Editing a nanobody against an anti-anti-sigma regulatory factor

The target was an anti-anti-sigma regulatory factor from Actinomycetospora, possibly a single domain of it: MDVEATPAEAVETGNLEQRRRVATAEAVDEALAGARSGRPVVAVRRFGEGALVVALGGHVDHATVRHVEAVLRNLHHLASRHLVVDLTAVRRCDVGLARVLGHARIRCLVDDAAVTVQNLPDELRGEYGHQIGRPASTP

The starting nanobody, numbered sequentially rather than by an antibody scheme: EVQLVESGGGLVQPGGSLRLSCVGSGRSLSSYATGWYRQAPGQEPEFLARIKTSGKIKYADSVKGRFTISRDLAKSTVYLQMDYLKPEDTAVYYCNALNVRTLSEAWGQGTQVTVSS

In silico complex, binder last:
């Protein structure tokens, strides 16, 4: 089944994924540049209506996690449709970041917004898995 | 936190109906956005429906028109009415509750639904 939108809608829809990729790449590049100096970086880009990319870089210590939490809370209104968090440039991170990401996910779920976490560092994999929850048991 | 127990699953023929129930205890469901997911073996959980504390409802496109979520807060119960069931609806169905104020999530243990001739 091929469902065609009007020309304007087709262009908007077809370009959204590309805009997401471009915004993500730009945010990650900024985070990488900052991370080379070892300082924590929080890079923010918008893409499309109601969509936000947040890229982190460098050493994301406890104080940086608190800052990231504030950024995600304060900018939530800009992610009414989609939040992307990209962790490619993170060198080290406090495990508390997993809880902050889990909380952001719940905010998005309640608002029917998509959330994507990309390049999750190994040190967060277990704890973030617990934060995003899952059914009590699966075979 | 709230504890959730699903019931109402079973074996049903294609085209049939089932109503699932999810009873919450420990806390009132009035402060939760409550919903349903399902998971077939080897697949990721699939969102089906959610009813927010305001009463606003969202359905996944895959079940719109066939499934209806509702709740009875006095009984601390959320329901999923499933009509026109198909073999591809076969899965374990899970109740889920989200509290925006505490940023917490709870899952039930699930109830099996099997749609087969």
């Amino acid at each position: 089944m091929d469902v065609e939108a009007t020309p304007a809608e087709a262009v908007e829809t077809g370009n959204l994924e590309q805009r997401r990729r471009v915004a993500t790449a730009e945010a990650v590049d900024e985070a990488l540049a900052g991370a080379r100096s070892g300082r924590p970086v929080v890079a923010v880009r918008r893409f499309g209506e109601g969509a936000l990319v947040v890229a982190l870089g460098g050493h994301v210590d406890h104080a940086t996690v608190r800052h990231v939490e504030a950024v995600l809370r304060n900018l939530h209104h800009l992610a009414s449709r989609h939040l992307v968090v990209d962790l490619t440039a993170v060198r080290r991170c406090d495990v508390g970041l997993a809880r902050v990401l889990g909380h952001a996910r719940i905010r998005c779920l309640v608002d029917d917004a998509a959330v994507t976490v990309q390049n999750l560092p190994d040190e967060l994999r277990g704890e973030y898995g617990h934060q995003i929850g899952r059914p009590a048991s699966t075979p | 936190e709230v504890q959730l127990v699903e019931s109402g699953g079973g074996l049903v023929q294609p085209g049939g109906s089932l109503r699932l129930s999810c009873v919450g205890s420990g806390r009132s469901l009035s402060s939760y956005a409550t919903g349903w997911y399902r998971q077939a073996p080897g697949q990721e959980p699939e969102f089906l429906a959610r009813i927010k504390t305001s009463g606003k409802i969202k359905y996944a496109d895959s079940v719109k028109g066939r499934f209806t979520i509702s709740r009875d807060l006095a009984k601390s119960t959320v329901y999923l009415q499933m009509d026109y069931l198909k073999p591809e609806d076969t899965a374990v169905y899970y109740c889920n509750a989200l509290n925006v104020r505490t940023l917490s999530e709870a899952w039930g243990q699930g109830t099996q639904v099997t749609v087969s001739s």

All structures and binding effects here are computed predictions, not experimental results.

The first candidate was L103M+S104T, in CDR3. The binder's Leu103 rested against target His103, Ile106 and Arg107, while Ser104 grazed Ile106. This was a predicted gain and became the working design. Met103 kept only His103 and Ile106, but binder Glu105 now reached target Ile132, and framework Trp107 hydrogen-bonded to that residue's backbone. The benefit may have come from the loop settling differently.

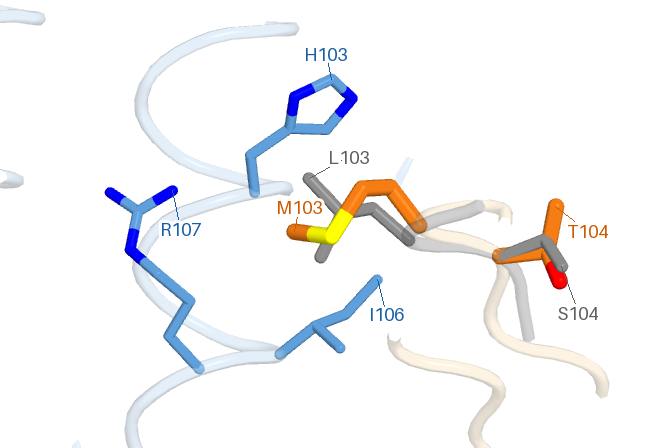
L103M+S104T beside target His103, Ile106 and Arg107, with old side chains gray, new ones orange and target residues blue. Here and below, any dashes link polar atoms that lie close in one sampled model; the text counts only contacts that most of the models share.

Next came L98F+N99Y+E105Q, also in CDR3. Leu98 lay against target Leu109 and Val110, Asn99 brushed Ile106, and Glu105 formed a salt bridge with target Arg105 while touching Ile106 and Ile132. The candidate was far inferior by the score and could not be placed reliably. Glutamine gives up the charge, and two added rings may have crowded the target helix.

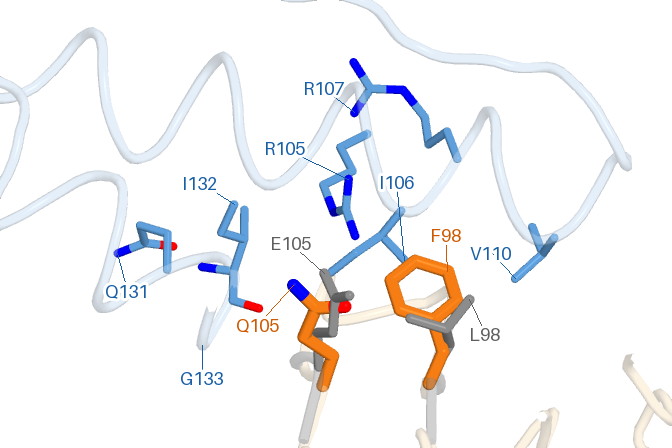
E105Q and L98F overlaid on the earlier pose, near target Arg105, Ile106, Val110 and Ile132.

K58H+V100M+T102S changed CDR2's Lys58, which lay against target Asp112, and two CDR3 residues: Val100, which touched Val110, and Thr102, which had no lasting contact. It was superior by the score, so all three edits were kept. His58 still met Asp112, Ser102 stayed free, and Met100 spread across Ile106, Arg107 and Val110. Methionine's longer reach plausibly helped, though it was not tested alone.

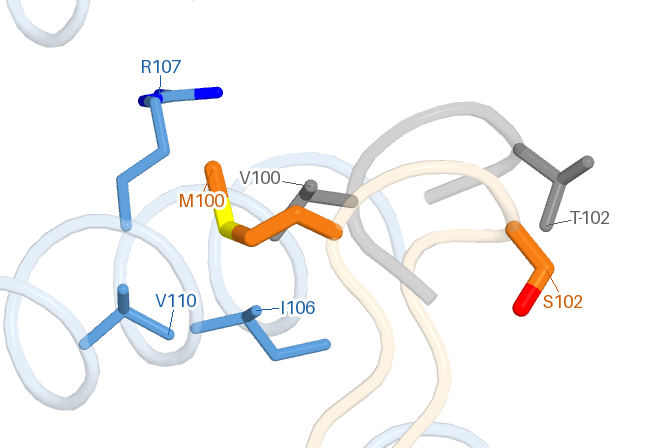
V100M and T102S with target Ile106, Arg107 and Val110.

R50N+N99T+T104R replaced CDR2's Arg50, which hydrogen-bonded to the backbone of target Leu109, and two residues that only skimmed Ile106. A large predicted loss followed, with no dependable binding geometry. Asparagine was probably too short to make arginine's bond.

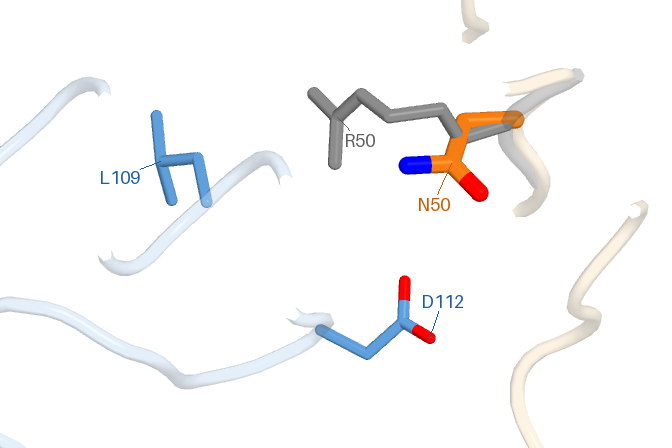
R50N overlaid on the earlier pose, with target Leu109 and Asp112.

In H58R+M103L+T104R, the outgoing His58 touched target Asp112, Met103 covered His103 and Ile106, and Thr104 grazed Ile106. By the score, this was much inferior. Arg58 and Leu103 kept those partners, and binder Lys52 gained a hydrogen bond to Val110's backbone, but Arg104 found no stable partner and Glu105 lost Ile132. Extra positive charge may have suited this arginine-bearing helix poorly.

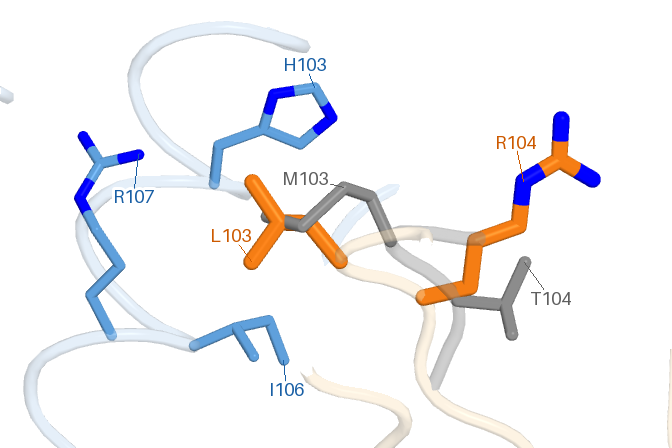
M103L and T104R near target His103, Ile106 and Arg107.

L98M+E105S altered the leucine then nestled against target Ile106, Leu109 and Val110, and the glutamate paired with Arg105. The predicted loss was large, and the model could not settle on a complex. Serine has neither the charge nor the length for that salt bridge, a likely contributor.

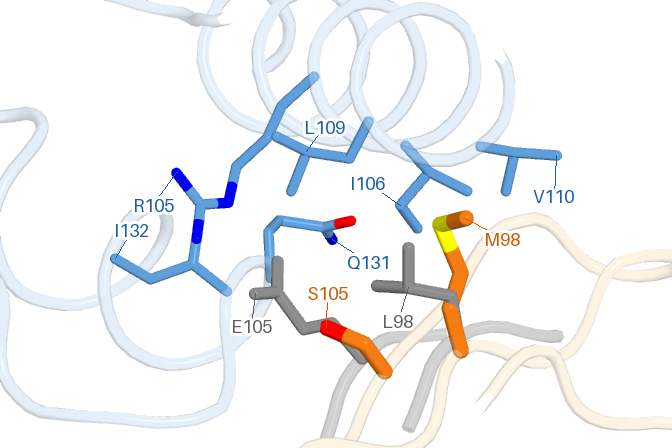
E105S and L98M overlaid on the earlier pose, near target Arg105, Ile106, Leu109 and Val110.

R50F+H58Y+L98I involved Arg50's bond to the target's Leu109 backbone, His58's contact with Asp112 and Leu98's hydrophobic patch. It proved far inferior by the score, and its placement was uncertain. Phenylalanine's ring cannot donate that bond, and isoleucine, branching nearer the backbone, may have fitted differently.

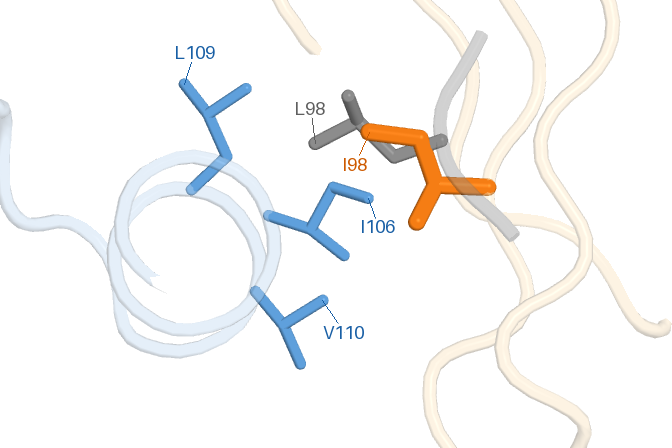
L98I with target Ile106, Leu109 and Val110.

T104N+E105D exchanged the threonine that brushed target Ile106 and the glutamate that bridged to Arg105. The result was a large predicted loss without a trustworthy pose. Aspartate keeps the charge but is one carbon shorter, so reach may have mattered too.

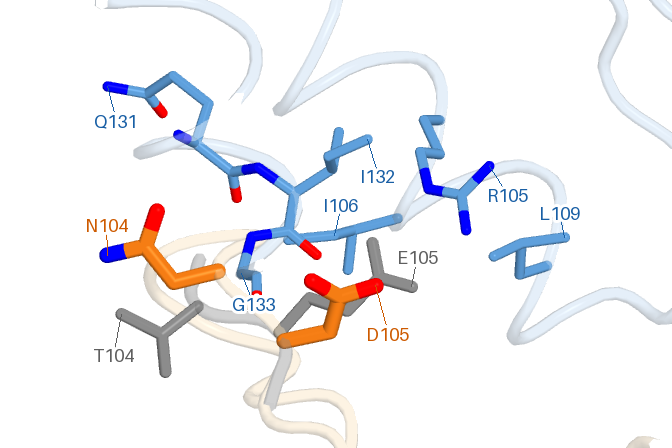
E105D and T104N overlaid on the earlier pose, near target Arg105, Ile106 and Ile132.

L98I+M103D+E105S changed three CDR3 residues that shared target Ile106, with Leu98 also on Leu109 and Val110, Met103 on His103, and Glu105 on Arg105 and Ile132. This candidate was greatly inferior by the score and had no convincing fit. Besides removing the salt bridge, it put a charge where methionine had covered a nonpolar side chain, probably an expensive swap.

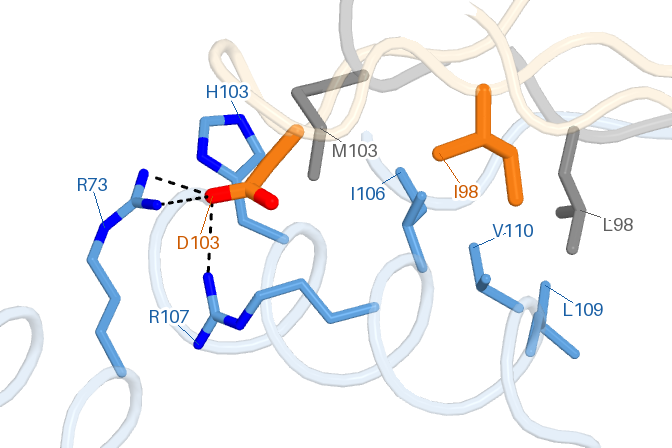
M103D and L98I near target His103, Ile106, Leu109 and Val110.

A33V+R50K+E105D enlarged CDR1's Ala33, which just reached target Val110, and shortened the residues bonded to Leu109's backbone and Arg105. A large loss was predicted, with the docking left unresolved. Both charges were preserved, again suggesting that charge alone was not enough, although the valine could also have contributed.

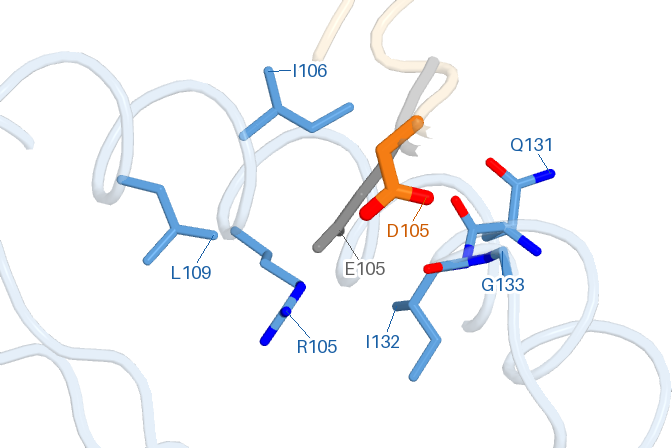
E105D overlaid on the earlier pose, near target Arg105, Ile106 and Ile132.

T104Y+E105M revisited Thr104, at the edge of target Ile106, and Glu105, the partner of Arg105. By the score it was far inferior. Tyr104 still only grazed Ile106, Met105 lay against Ile106, Leu109 and Ile132, and binder Arg50 gained a salt bridge to Asp112. Those additions apparently could not replace the lost pairing with Arg105.

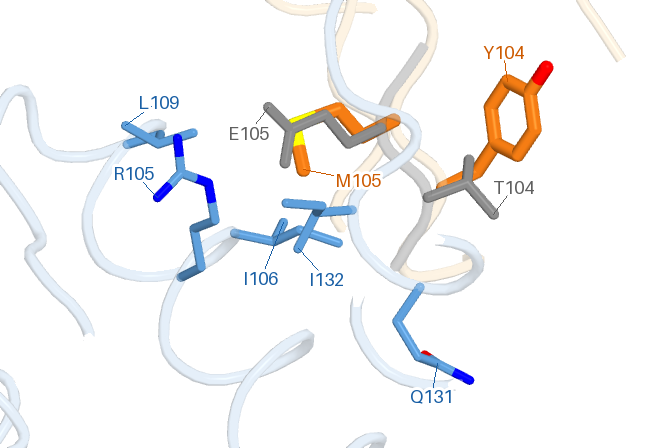
E105M and T104Y near target Arg105, Ile106, Leu109 and Ile132.

R50S+E105F replaced the arginine bonded to target Leu109's backbone and the glutamate facing Arg105. It brought a large predicted loss and no credible arrangement of the two chains. A short hydroxyl side chain and a nonpolar ring were unlikely to reproduce either polar link.

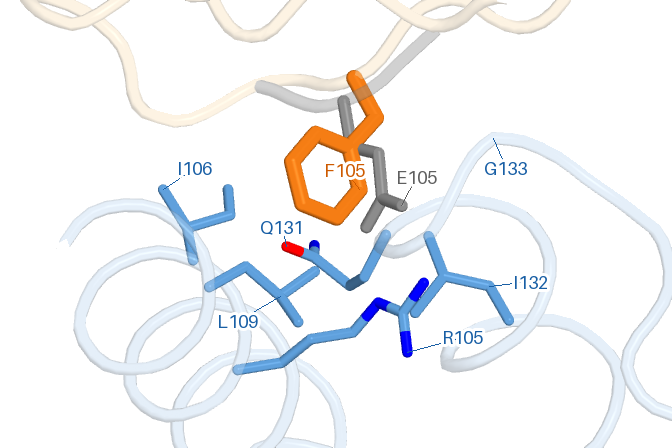
E105F overlaid on the earlier pose, near target Arg105, Ile106, Leu109 and Ile132.

R50K+M100F paired another change at that Leu109 backbone contact with one at Met100, which spanned target Ile106, Arg107 and Val110. The candidate was much inferior by the score, its binding mode unclear. Lysine may have missed arginine's hydrogen-bond geometry, or the rigid ring may have fitted worse than flexible methionine.

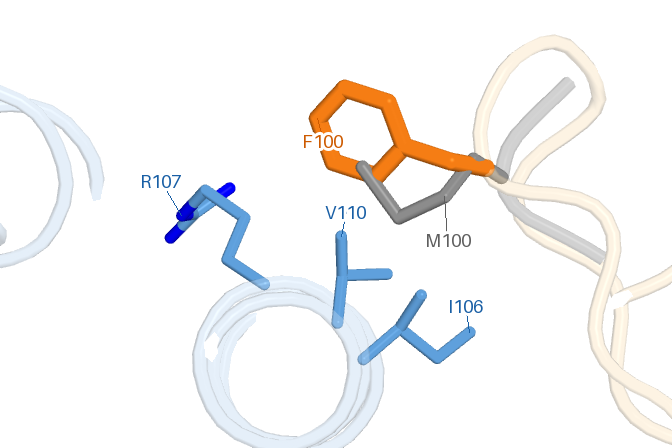
M100F with target Ile106, Arg107 and Val110.

H58K+M103F+T104S restored two starting residues, at positions touching target Asp112 and Ile106, and swapped the methionine lying on His103 and Ile106. The predicted loss was large. Phe103 kept both partners, Lys58 added a bond to Asp111's backbone, and binder Ala33, Phe47 and Arg50 gained packing around Val110 and Asp112. However, Lys52 lost its salt bridge to Asp112, and Glu105 left Ile106 and Ile132. The ring may have shifted the binder at the expense of more useful contacts.

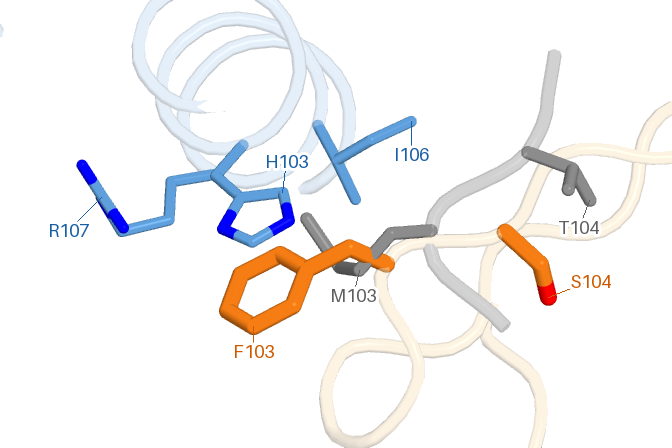
M103F and T104S near target His103, Ile106 and Arg107.

A33Y+T34M+N99S changed Ala33, which skimmed target Val110, its CDR1 neighbour Thr34, which had no regular contact, and Asn99, which brushed Ile106. A predicted gain made this the working design. Tyr33 now sat against Val110, while Met34 and Ser99 added no contacts. Met100 let go of Ile106 and Arg107, and Glu105 of Ile106. Better cover of Val110 was a plausible reason, but the contacts explained the result only partly.

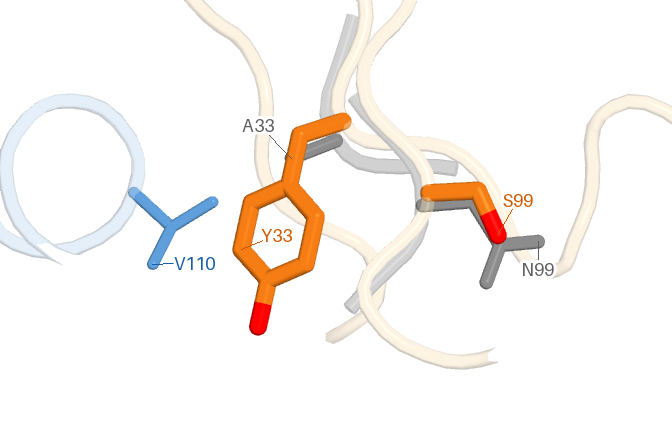
A33Y and N99S with target Val110.

Y33F+L98W+M103F edited Tyr33 on target Val110, Leu98 on Leu109 and Val110, and Met103 on His103 and Ile106. It was far inferior by the score, and no reliable complex emerged. Tryptophan may have been too bulky for leucine's place, and Phe103 had already featured in a loss.

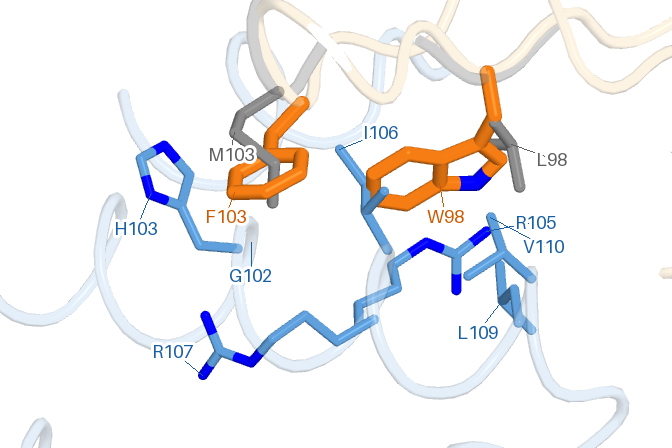
M103F and L98W overlaid on the earlier pose, near target His103, Ile106, Leu109 and Val110.

R50I+L98I replaced Arg50, by then only grazing target Leu109, and Leu98, still against Leu109 and Val110. This was a large predicted loss. Ile98 kept both partners, Ile50 brushed Leu109, Val110 and Asp112, and framework Tyr37 gained contact with Leu109. The contacts did not explain the drop, though side-chain shape or the missing positive charge near Asp112 might have.

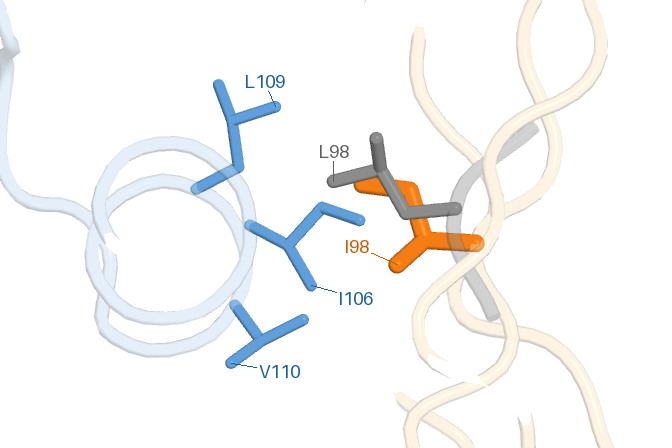
L98I beside target Ile106, Leu109 and Val110.

The best design overall therefore combined L103M+S104T, K58H+V100M+T102S and A33Y+T34M+N99S. It was far superior to the start by the score, with a confidently predicted interface.

Its sequence: EVQLVESGGGLVQPGGSLRLSCVGSGRSLSSYYMGWYRQAPGQEPEFLARIKTSGKIHYADSVKGRFTISRDLAKSTVYLQMDYLKPEDTAVYYCNALSMRSMTEAWGQGTQVTVSS

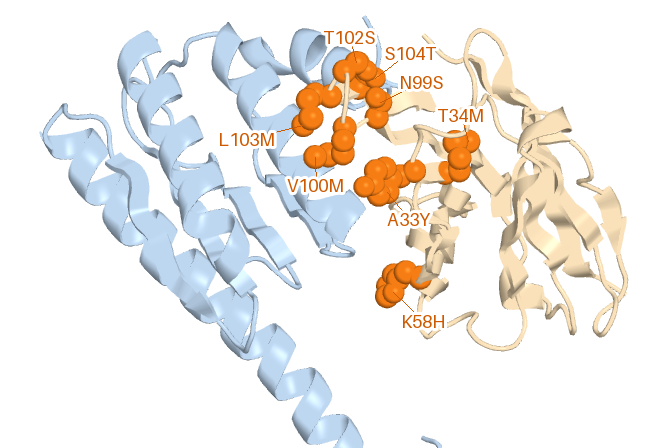
The final complex, with the target pale blue, the binder pale orange and side chains that differ from the start as orange spheres.

For this target, the predictions favored nonpolar cover of the helix carrying Ile106, Leu109 and Val110, flanked by salt bridges. On the binder, that meant Leu98 against Leu109 and Val110, Tyr33 and Met100 on Val110, and flexible Met103 against His103 and Ile106. Binder Glu105 supplied a long acidic side chain for target Arg105, while Lys52 paired with Asp112, with His58 alongside. Framework Trp107 lay along the target's Gly133 to Pro135 and bonded to the Ile132 backbone.

The predictions also favored leaving binder Arg50, Leu98 and Glu105 alone: every candidate that changed one was a large predicted loss, even with conservative replacements. Rings at binder positions 98, 100 and 103, aspartate at 103 and large side chains at 104 likewise appeared only in losses. Since edits always came in groups, these are patterns to steer by rather than isolated effects.